An antibody Fv against a Nif11 domain-containing protein from Pseudoalteromonas

Target: MGLNSNGLKQFSENLKKLQNKQSVPLDDLMTDKFIADNTHHKTFEKLLNASGYSVETESDFEVIPDDKWDIHIANCTNFSSWQEMQQAAANEYVSKQLLG

Starting Fv: VH: QVQLVQSGAEVKKPGASVKVSCKASGYTGSGGEVSWVRQAPGQGIEWMGWINPYKGETNYAQKVQGRVTMTTDRSTSTAYMDLRSLRSDDTAVYYCARPYYYRGLYYSFDNGMSVWGQGTTVTVSS VL: DVVMTQSPLSLPVTLGQPASISCRSSQSLLDSFGFTNLNWFQQRPGQSPRRLIYKVSYRASGVPDRFSGSGSGTDFTLKISRVEAEDVGFYYCMQDLQDPYTFGGGTKVEIK

Predicted starting complex, target first:
């Protein structure tokens, strides 16, 4: 975050944009960097493929049993659950939106 | 659709304990913090605390600290609130509330007390 | 603790007319991520609370668009653009910025 007038203006604009969002696409949260930093995999696609579930649609992802998905996340990431992982990714996303 | 189903009404004497259950009906998965609140007859809503179902971390309101224990059983998607050393001013309707969790291609910032149980009336009388 | 103060305590309304409820927090509810952690709940007679609004102005799923929230800093407002009979009940603001989560004292909405 910059302290000059341009940096303050950009931060304020970024804050307004963030406050207008109700949701973020999962692809925008689960960046290659976030995945590589926090999991055994380099991309979210590889993490998903390692689960053994075939996911081509949102419905395919939604029908995965939550307990099995959470076990998969706990086994291959630094997180104990999908919700914890998503919250960490969302925190990083928000920080980037405010600073970038 | 996700619903939270709580255990039935309880009548207790002072000094007893009560354990209220809160089971997710339907498949919600992990969700975030499970909060417990209560509402005495004719009164507003008082927060009692929350539990993180994955780490087992809790934070209790000071008024009930030392008398309350919150636990979860992830295999049954059930949260529990155990209130001990009951007093007449513990008479209230007790509610659980948690975020709605669905697994999809979007993350929603709607992650607070979005799904509520039906309430459990606990009456403490001598 | 963050004190949440609602006004009015009782709000008689006429069907089809607008209604407005005020809530004031004793401190800012802005978190480090830029969200203001202010919620509005409705409790119809004999029912559990239902969330109407989160993060000041976002309607929860299934909430009619006649409900809207606004505000900034420490002053917040819930508006009902056209009151319907099913809107009778109690309304609560609540902050979830910090523990303990605290509720306003409530506003009773009733048809006059």
């Amino acid at each position: 975050m910059g302290l000059n007038s341009n940096g303050l203006k950009q931060f304020s604009e970024n804050l307004k944009k963030l406050q207008n969002k109700q949701s973020v696409p999962l692809d925008d949260l689960m960046t290659d960097k976030f995945i590589a930093d926090n999991t055994h995999h380099k991309t979210f696609e590889k993490l998903l493929n390692a689960s053994g579930y075939s996911v081509e649609t949102e419905s395919d992802f939604e029908v995965i049993p939550d307990d099995k998905w959470d076990i998969h996340i706990a086994n291959c990431t630094n997180f104990s659950s999908w919700q914890e992982m998503q919250q960490a990714a969302a925190n990083e996303y928000v920080s980037k939106q405010l600073l970038g | 659709q996700v619903q939270l189903v709580q255990s039935g009404a309880e009548v207790k004497k002072p000094g007893a304990s009560v354990k209220v259950s809160c089971k997710a009906s339907g498949y919600t998965g992990s969700g975030g913090e499970v909060s417990w609140v209560r509402q005495a007859p004719g009164q507003g809503i008082e927060w009692m605390g929350w539990i993180n179902p994955y780490k087992g971390e809790t934070n209790y309101a000071q008024k009930v600290q030392g008398r309350v224990t919150m636990t979860t059983d992830r295999s049954t998607s059930t949260a529990y609130m155990d209130l001990r050393s009951l007093r007449s001013d513990d008479t209230a309707v007790y509610y659980c509330a948690r975020p709605y969790y669905y697994r999809g291609l979007y993350y929603s910032f709607d992650n607070g007390m979005s799904v509520w149980g039906q309430g459990t009336t606990v009456t403490v009388s001598s | 603790d963050v004190v949440m103060t609602q006004s009015p305590l009782s709000l008689p309304v006429t069907l089809g007319q607008p209604a407005s409820i005020s809530c004031r927090s004793s401190q800012s509810l802005l978190d480090s991520f830029g969200f203001t952690n202010l919620n509005w709940f409705q409790q119809r007679p004999g029912q559990s609370p239902r969330r109407l609004i989160y993060k000041v102005s976002y309607r929860a799923s299934g909430v009619p668009d006649r409900f809207s929230g606004s505000g900034s800093g420490t002053d917040f407002t819930l508006k009902i653009s056209r009151v319907e009979a099913e809107d009778v009940g109690f309304y609560y603001c609540m902050q979830d910025l910090q523990d303990p989560y605290t509720f306003g004292g409530g506003t009773k909405v009733e048809i006059k």

The site is mostly helical, with a short strand at S23 to P25 and an acidic stretch including E58, E62 and D66. The heavy chain's CDR-H3 runs along both, while the light chain lies near L18 to Q22 and N91. Binder residues are marked HC or LC and numbered sequentially along each chain; unmarked residues are the target's. All structures and binding effects here are computed, not measured. Each trial mutates the template, the best design so far.

Trial 1 combines HC G to Y at position 104 with LC F to V at position 35. There is reason to expect weaker binding. HC G104 sits close to L26, E58, F61 and E62, and LC F35 rests against L18. The variant cannot be placed reliably; crowding at HC 104 and a shorter side chain at LC 35 are both possible causes.

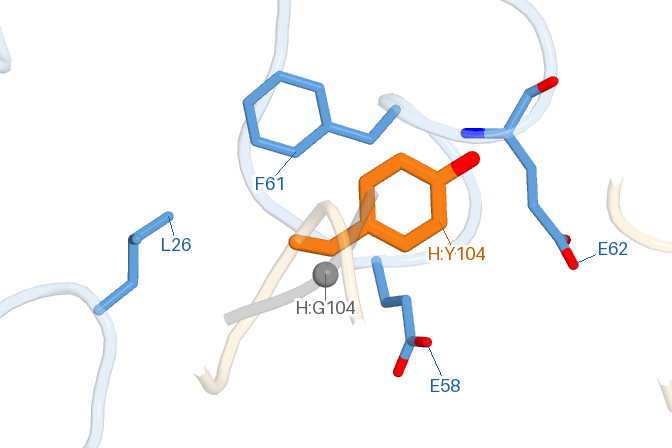
HC G to Y at position 104 near L26, E58, F61 and E62, with the old side chain gray, the new one orange and target residues blue. The close-ups each come from a single predicted structure, whose polar contacts are dashed; only those that persist from model to model count as bonds in the text.

Trial 2 makes HC Y to S at position 107 and LC F to Y at position 35. Afterwards, predicted affinity is lower. HC Y107 pairs its backbone with V24, lies against L29, Q86 and A90, and hydrogen-bonds to Q87. Serine probably cannot span that surface, but the modelled complex is uncertain and the LC mutation may contribute.

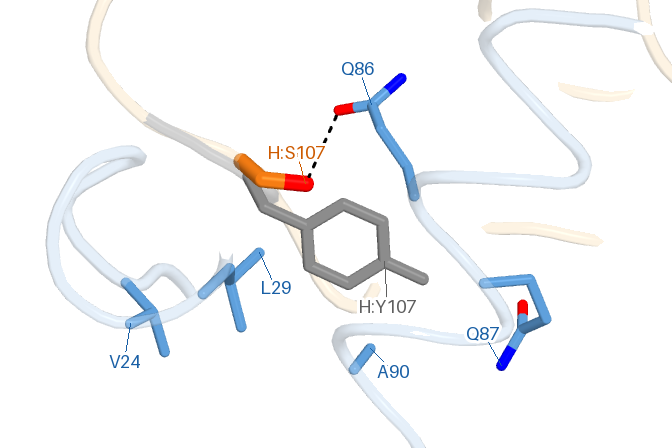
HC Y to S at position 107, with V24, L29, Q86, Q87 and A90.

Trial 3 makes HC Y to N at position 54, HC Y to R at position 107 and LC F to L at position 33. This variant's predicted affinity sinks below the template's. It gives up aromatic rings that meet S81, the L29 patch and N91, respectively. No dependable binding geometry emerges, and the effects cannot be separated.

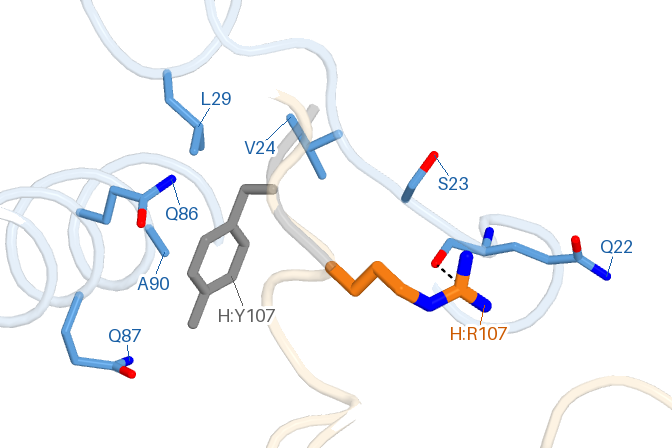
HC Y to R at position 107, with V24, L29, Q86, Q87 and A90.

Trial 4 is HC L to F at position 105. Once it is made, the modelled interaction is strengthened. The backbone hydrogen bonds to L26 and E58 remain, and where leucine leans only on E58, the ring also reaches V55, T57 and F61. HC Y102 gains contact with E58 too. The larger hydrophobic side chain seems to fill this surface better, and it enters the template.

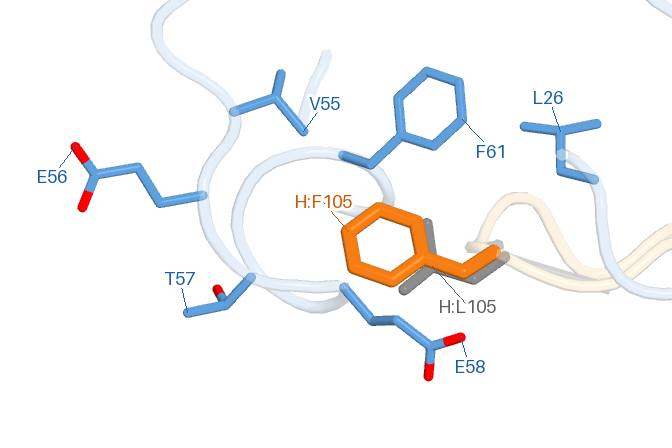
HC L to F at position 105, with L26, V55, T57, E58 and F61.

Trial 5 is HC R to L at position 103. There is reason to expect that this weakens binding. The arginine lies against F61, I64, W69 and W82, hydrogen-bonds to the backbone of F61, E62 and I64, and forms a salt bridge with D66. The variant's placement is uncertain, but leucine can offer neither the charge nor those hydrogen bonds.

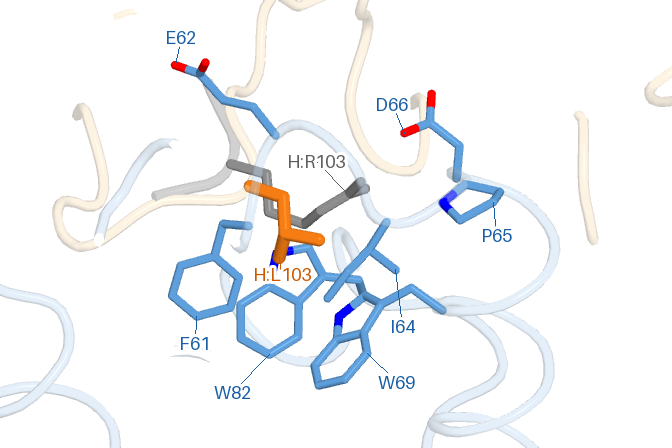
HC R to L at position 103, with F61, I64, D66, W69 and W82.

Trial 6 makes HC Y to R at position 102, HC R to K at position 103 and LC Y to F at position 58. After these, computed affinity is higher. HC R102 trades tyrosine's hydrogen bond to E58 for a salt bridge with E62, plausibly suiting this acidic stretch. HC K103 keeps the pocket and the D66 bridge. LC F58 loses the hydrogen bonds to the Q19 and K21 backbone but lies along Q19 to Q22. All three are carried forward, with the credit unassigned.

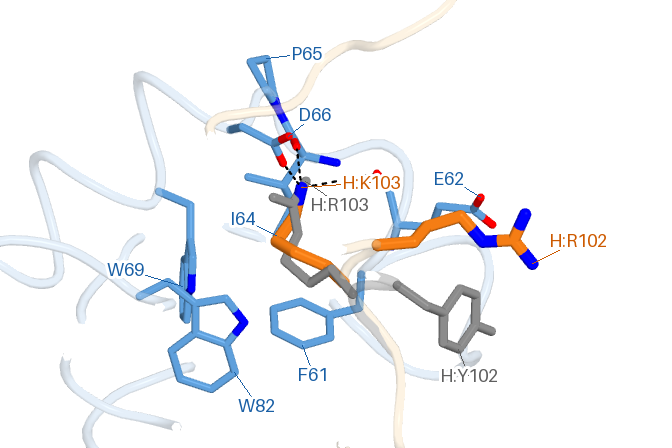
HC R to K at position 103 and Y to R at position 102, with F61, E62, D66, W69 and W82.

Trial 7 reverts HC K to R at position 103. The variant's predicted affinity stays about level with the template's. Arginine regains the F61 backbone hydrogen bond, while HC Y54 loses contact with D70. Either long, positive side chain appears to serve, suggesting that trial 6's gain comes from one or both of its other mutations. Lysine stays.

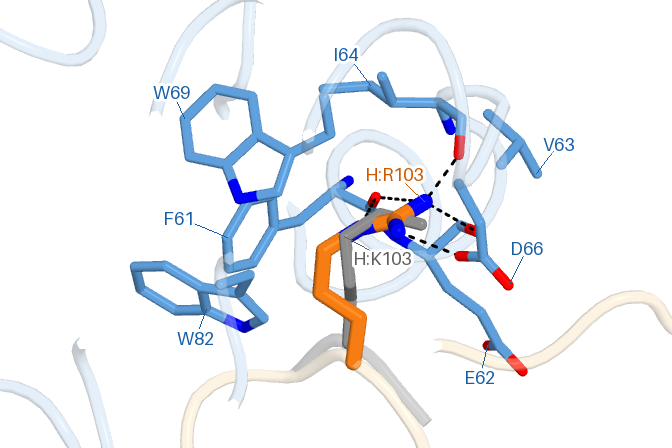
HC K to R at position 103, with F61, E62, I64, D66, W69 and W82.

Trial 8 pairs HC Y to L at position 107 with HC S to T at position 108. Once these are made, the modelled interaction is severely undermined. Leucine retains V24, L29 and Q86 but loses A90 and the Q87 hydrogen bond, and HC F109 slips off K21. Threonine, like serine, only grazes Q22 and S23. Losing tyrosine's reach and hydroxyl is the likelier cause, though it is not isolated.

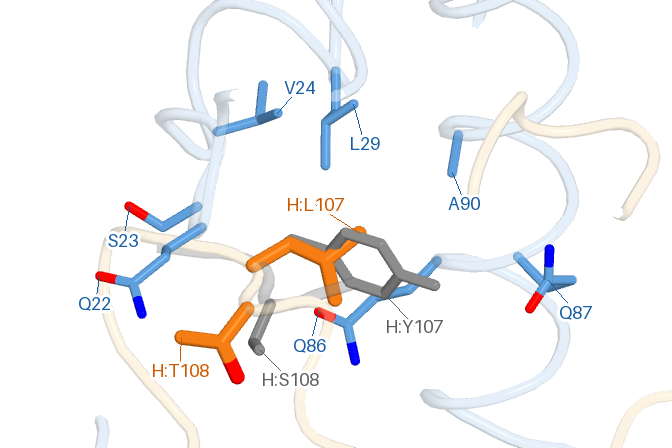
HC Y to L at position 107 and S to T at position 108, with S23, V24, L29, Q87 and A90.

Trial 9 is HC Y to P at position 101. There is reason to expect much weaker binding. In the template, the tyrosine lies against Q83 and hydrogen-bonds to it; proline makes no lasting contact. HC R102 also loses its E62 salt bridge and LC G34 its hydrogen bond to Q19. New contacts with Q86, D66 and V94 apparently do not compensate.

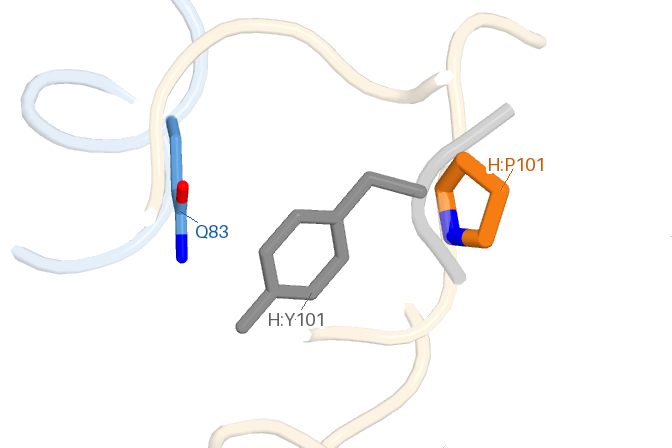
HC Y to P at position 101, with Q83.

Trial 10 is HC Y to G at position 101. After it, predicted affinity is far lower. The Q83 contact again disappears, and HC R102 leaves E62 for F61 and I64, while HC K103 loses F61. Rigid proline and flexible glycine fare alike, suggesting that the tyrosine side chain both engages the target and positions its neighbours.

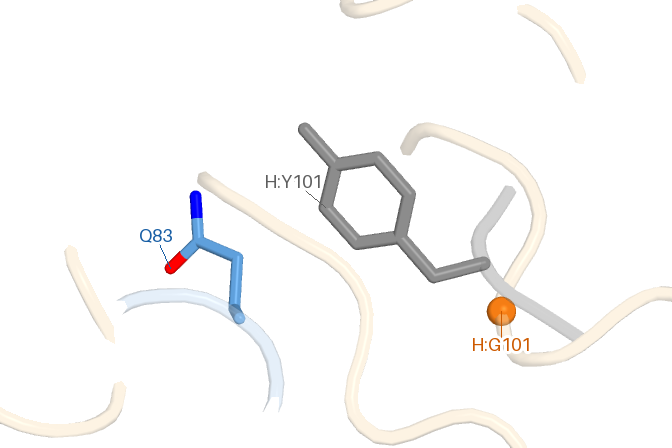
HC Y to G at position 101, with Q83.

Trial 11 is HC K to V at position 103. This variant's predicted affinity falls far below the template's, and no trustworthy complex is obtained. Valine is short and uncharged, so it presumably cannot reach past W69 and W82 to pair with D66. As with leucine, hydrophobicity alone seems insufficient.

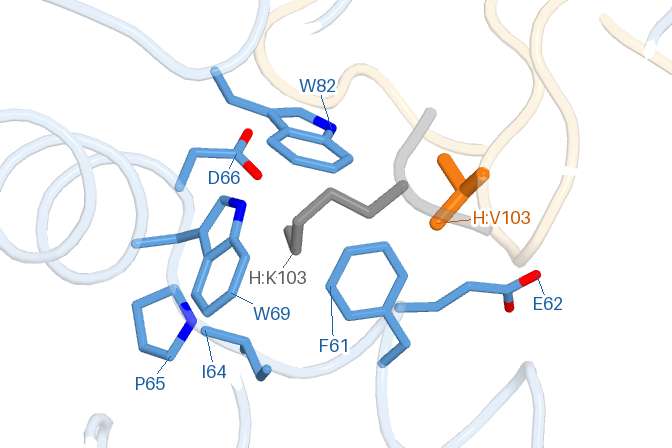
HC K to V at position 103, with F61, I64, D66, W69 and W82.

Trial 12 combines HC K to A at position 103 with LC F to L at position 58. Once both are made, the computed interaction is greatly weakened. Alanine touches only E62, abandoning the aromatic pocket and D66, and LC L58 keeps only Q19. The HC R102 salt bridge and the HC F105 hydrogen bond to E58 also go. The result fits the need for a long cation at HC 103, though either mutation may contribute.

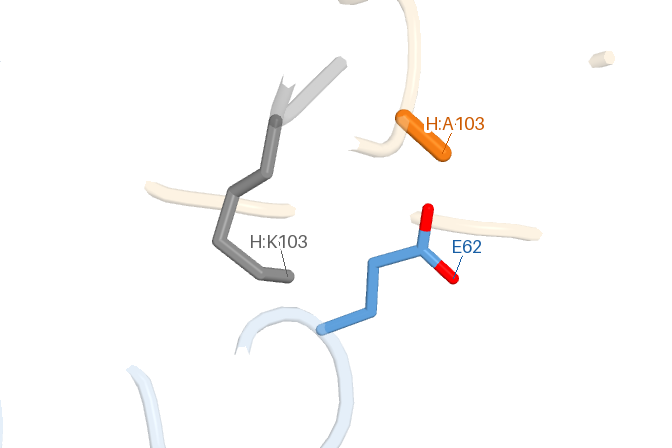
HC K to A at position 103, with E62, the old binder overlaid on the new pose.

Trial 13 makes HC G to Y at position 32 and LC F to R at position 33. There is reason to expect stronger binding. HC Y32 settles against Q83, where glycine has no stable contact. LC R33 stays on V94 and hydrogen-bonds to N91, which phenylalanine only rests against. Either addition could outweigh HC Y106 losing S23. Both join the template.

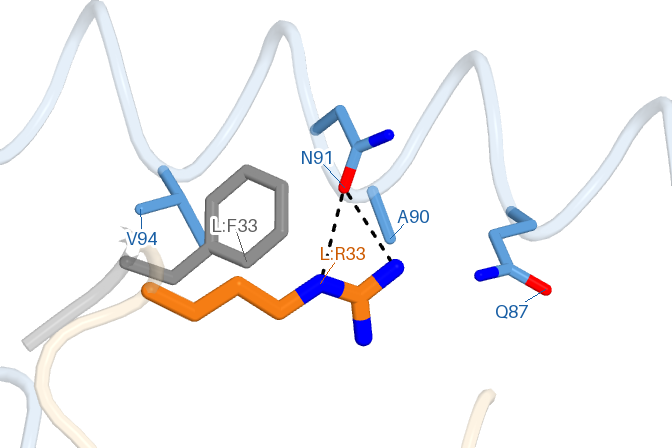
LC F to R at position 33, with Q87, A90, N91 and V94.

Trial 14 makes HC Y to N at position 54 and LC L to V at position 97. After these, predicted affinity is higher. HC Y54 meets D70, S80 and S81, whereas asparagine only brushes S81 and E84. Neither residue at LC 97 holds the target. LC R33 gains hydrogen bonds to Q87, but the mutated residues' own contacts do not explain the improvement. Both mutations are kept.

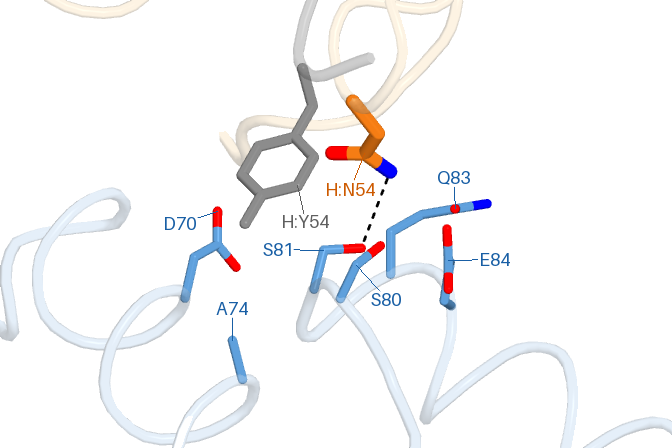
HC Y to N at position 54, with D70, S80, S81 and E84.

Trial 15 makes LC R to N at position 33 and LC F to N at position 35. The variant's affinity probably sinks below the template's. LC N33 loses the hydrogen bonds to Q87 and N91 and only skims L15, L18 and V94. LC N35 lacks the ring's contact with Q19. Asparagine may be too short at either position.

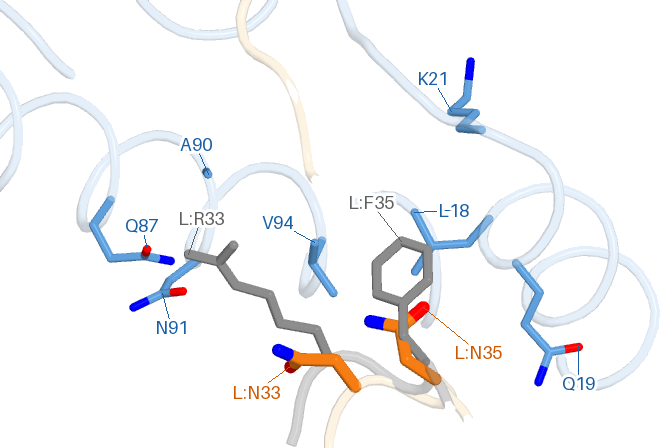
LC R to N at position 33 and F to N at position 35, with Q19, Q87, N91 and V94.

Trial 16 pairs HC D to A at position 110 with LC F to Y at position 35. Once these are made, the modelled interaction is badly undermined. LC Y35 keeps Q19 and adds backbone hydrogen bonds from its hydroxyl to the target at L18 and K21, while HC 110 stays marginal to Q22. Elsewhere HC N54 gains a hydrogen bond to Q83, but HC Y107 loses its bond to Q87 and LC R33 its bond to that residue's backbone. A shifted fit or a role for aspartate in shaping CDR-H3 is possible; the contacts leave the size of the drop unexplained.

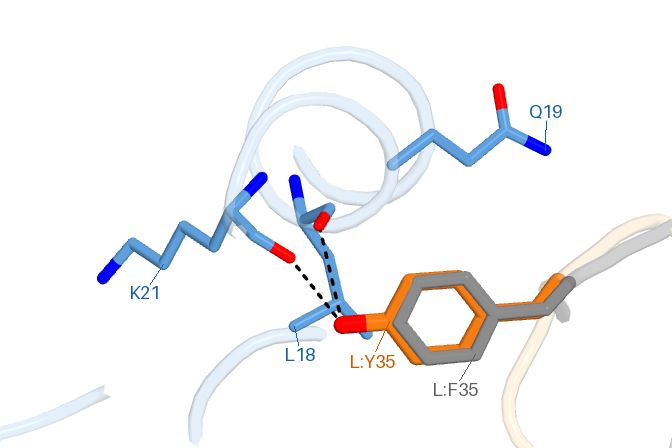
LC F to Y at position 35, with L18, Q19 and K21.

The best design is the template from trial 14, predicted to bind far better than the start, with a confidently modelled interface. It carries HC Y32, N54, R102, K103 and F105, and LC R33, F58 and V97.

Final Fv: VH: QVQLVQSGAEVKKPGASVKVSCKASGYTGSGYEVSWVRQAPGQGIEWMGWINPNKGETNYAQKVQGRVTMTTDRSTSTAYMDLRSLRSDDTAVYYCARPYYRKGFYYSFDNGMSVWGQGTTVTVSS VL: DVVMTQSPLSLPVTLGQPASISCRSSQSLLDSRGFTNLNWFQQRPGQSPRRLIYKVSFRASGVPDRFSGSGSGTDFTLKISRVEAEDVGFYYCMQDVQDPYTFGGGTKVEIK

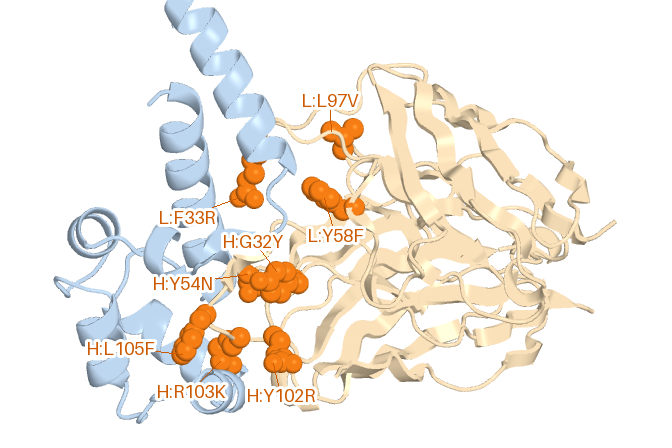
The final complex, with the target pale blue, the binder pale orange and side chains that differ from the start as orange spheres.

The predictions favor a CDR-H3 that pairs its backbone with Q22, V24 and L26 and presents long cations and aromatic rings. The clearest preferences are lysine or arginine at HC 103, lying against W69 and W82 and pairing with D66; phenylalanine over leucine at HC 105, against V55 and F61; and tyrosine at HC 101, near W82 and Q83. Combined mutations lend less direct support to HC Y107 across L29, Q87 and A90, HC R102 at E62, HC Y32 at Q83, LC R33 at Q87 and N91, and phenylalanines at LC 35 and 58 along Q19 to Q22.

The predictions disfavor uncharged aliphatic residues at HC 103 and proline or glycine at HC 101. Every variant replacing HC Y107 or LC F35 also fares worse, though always with other mutations present. Extra local contacts alone do not ensure higher predicted affinity, so each mutation is best judged by its effect on the whole interface.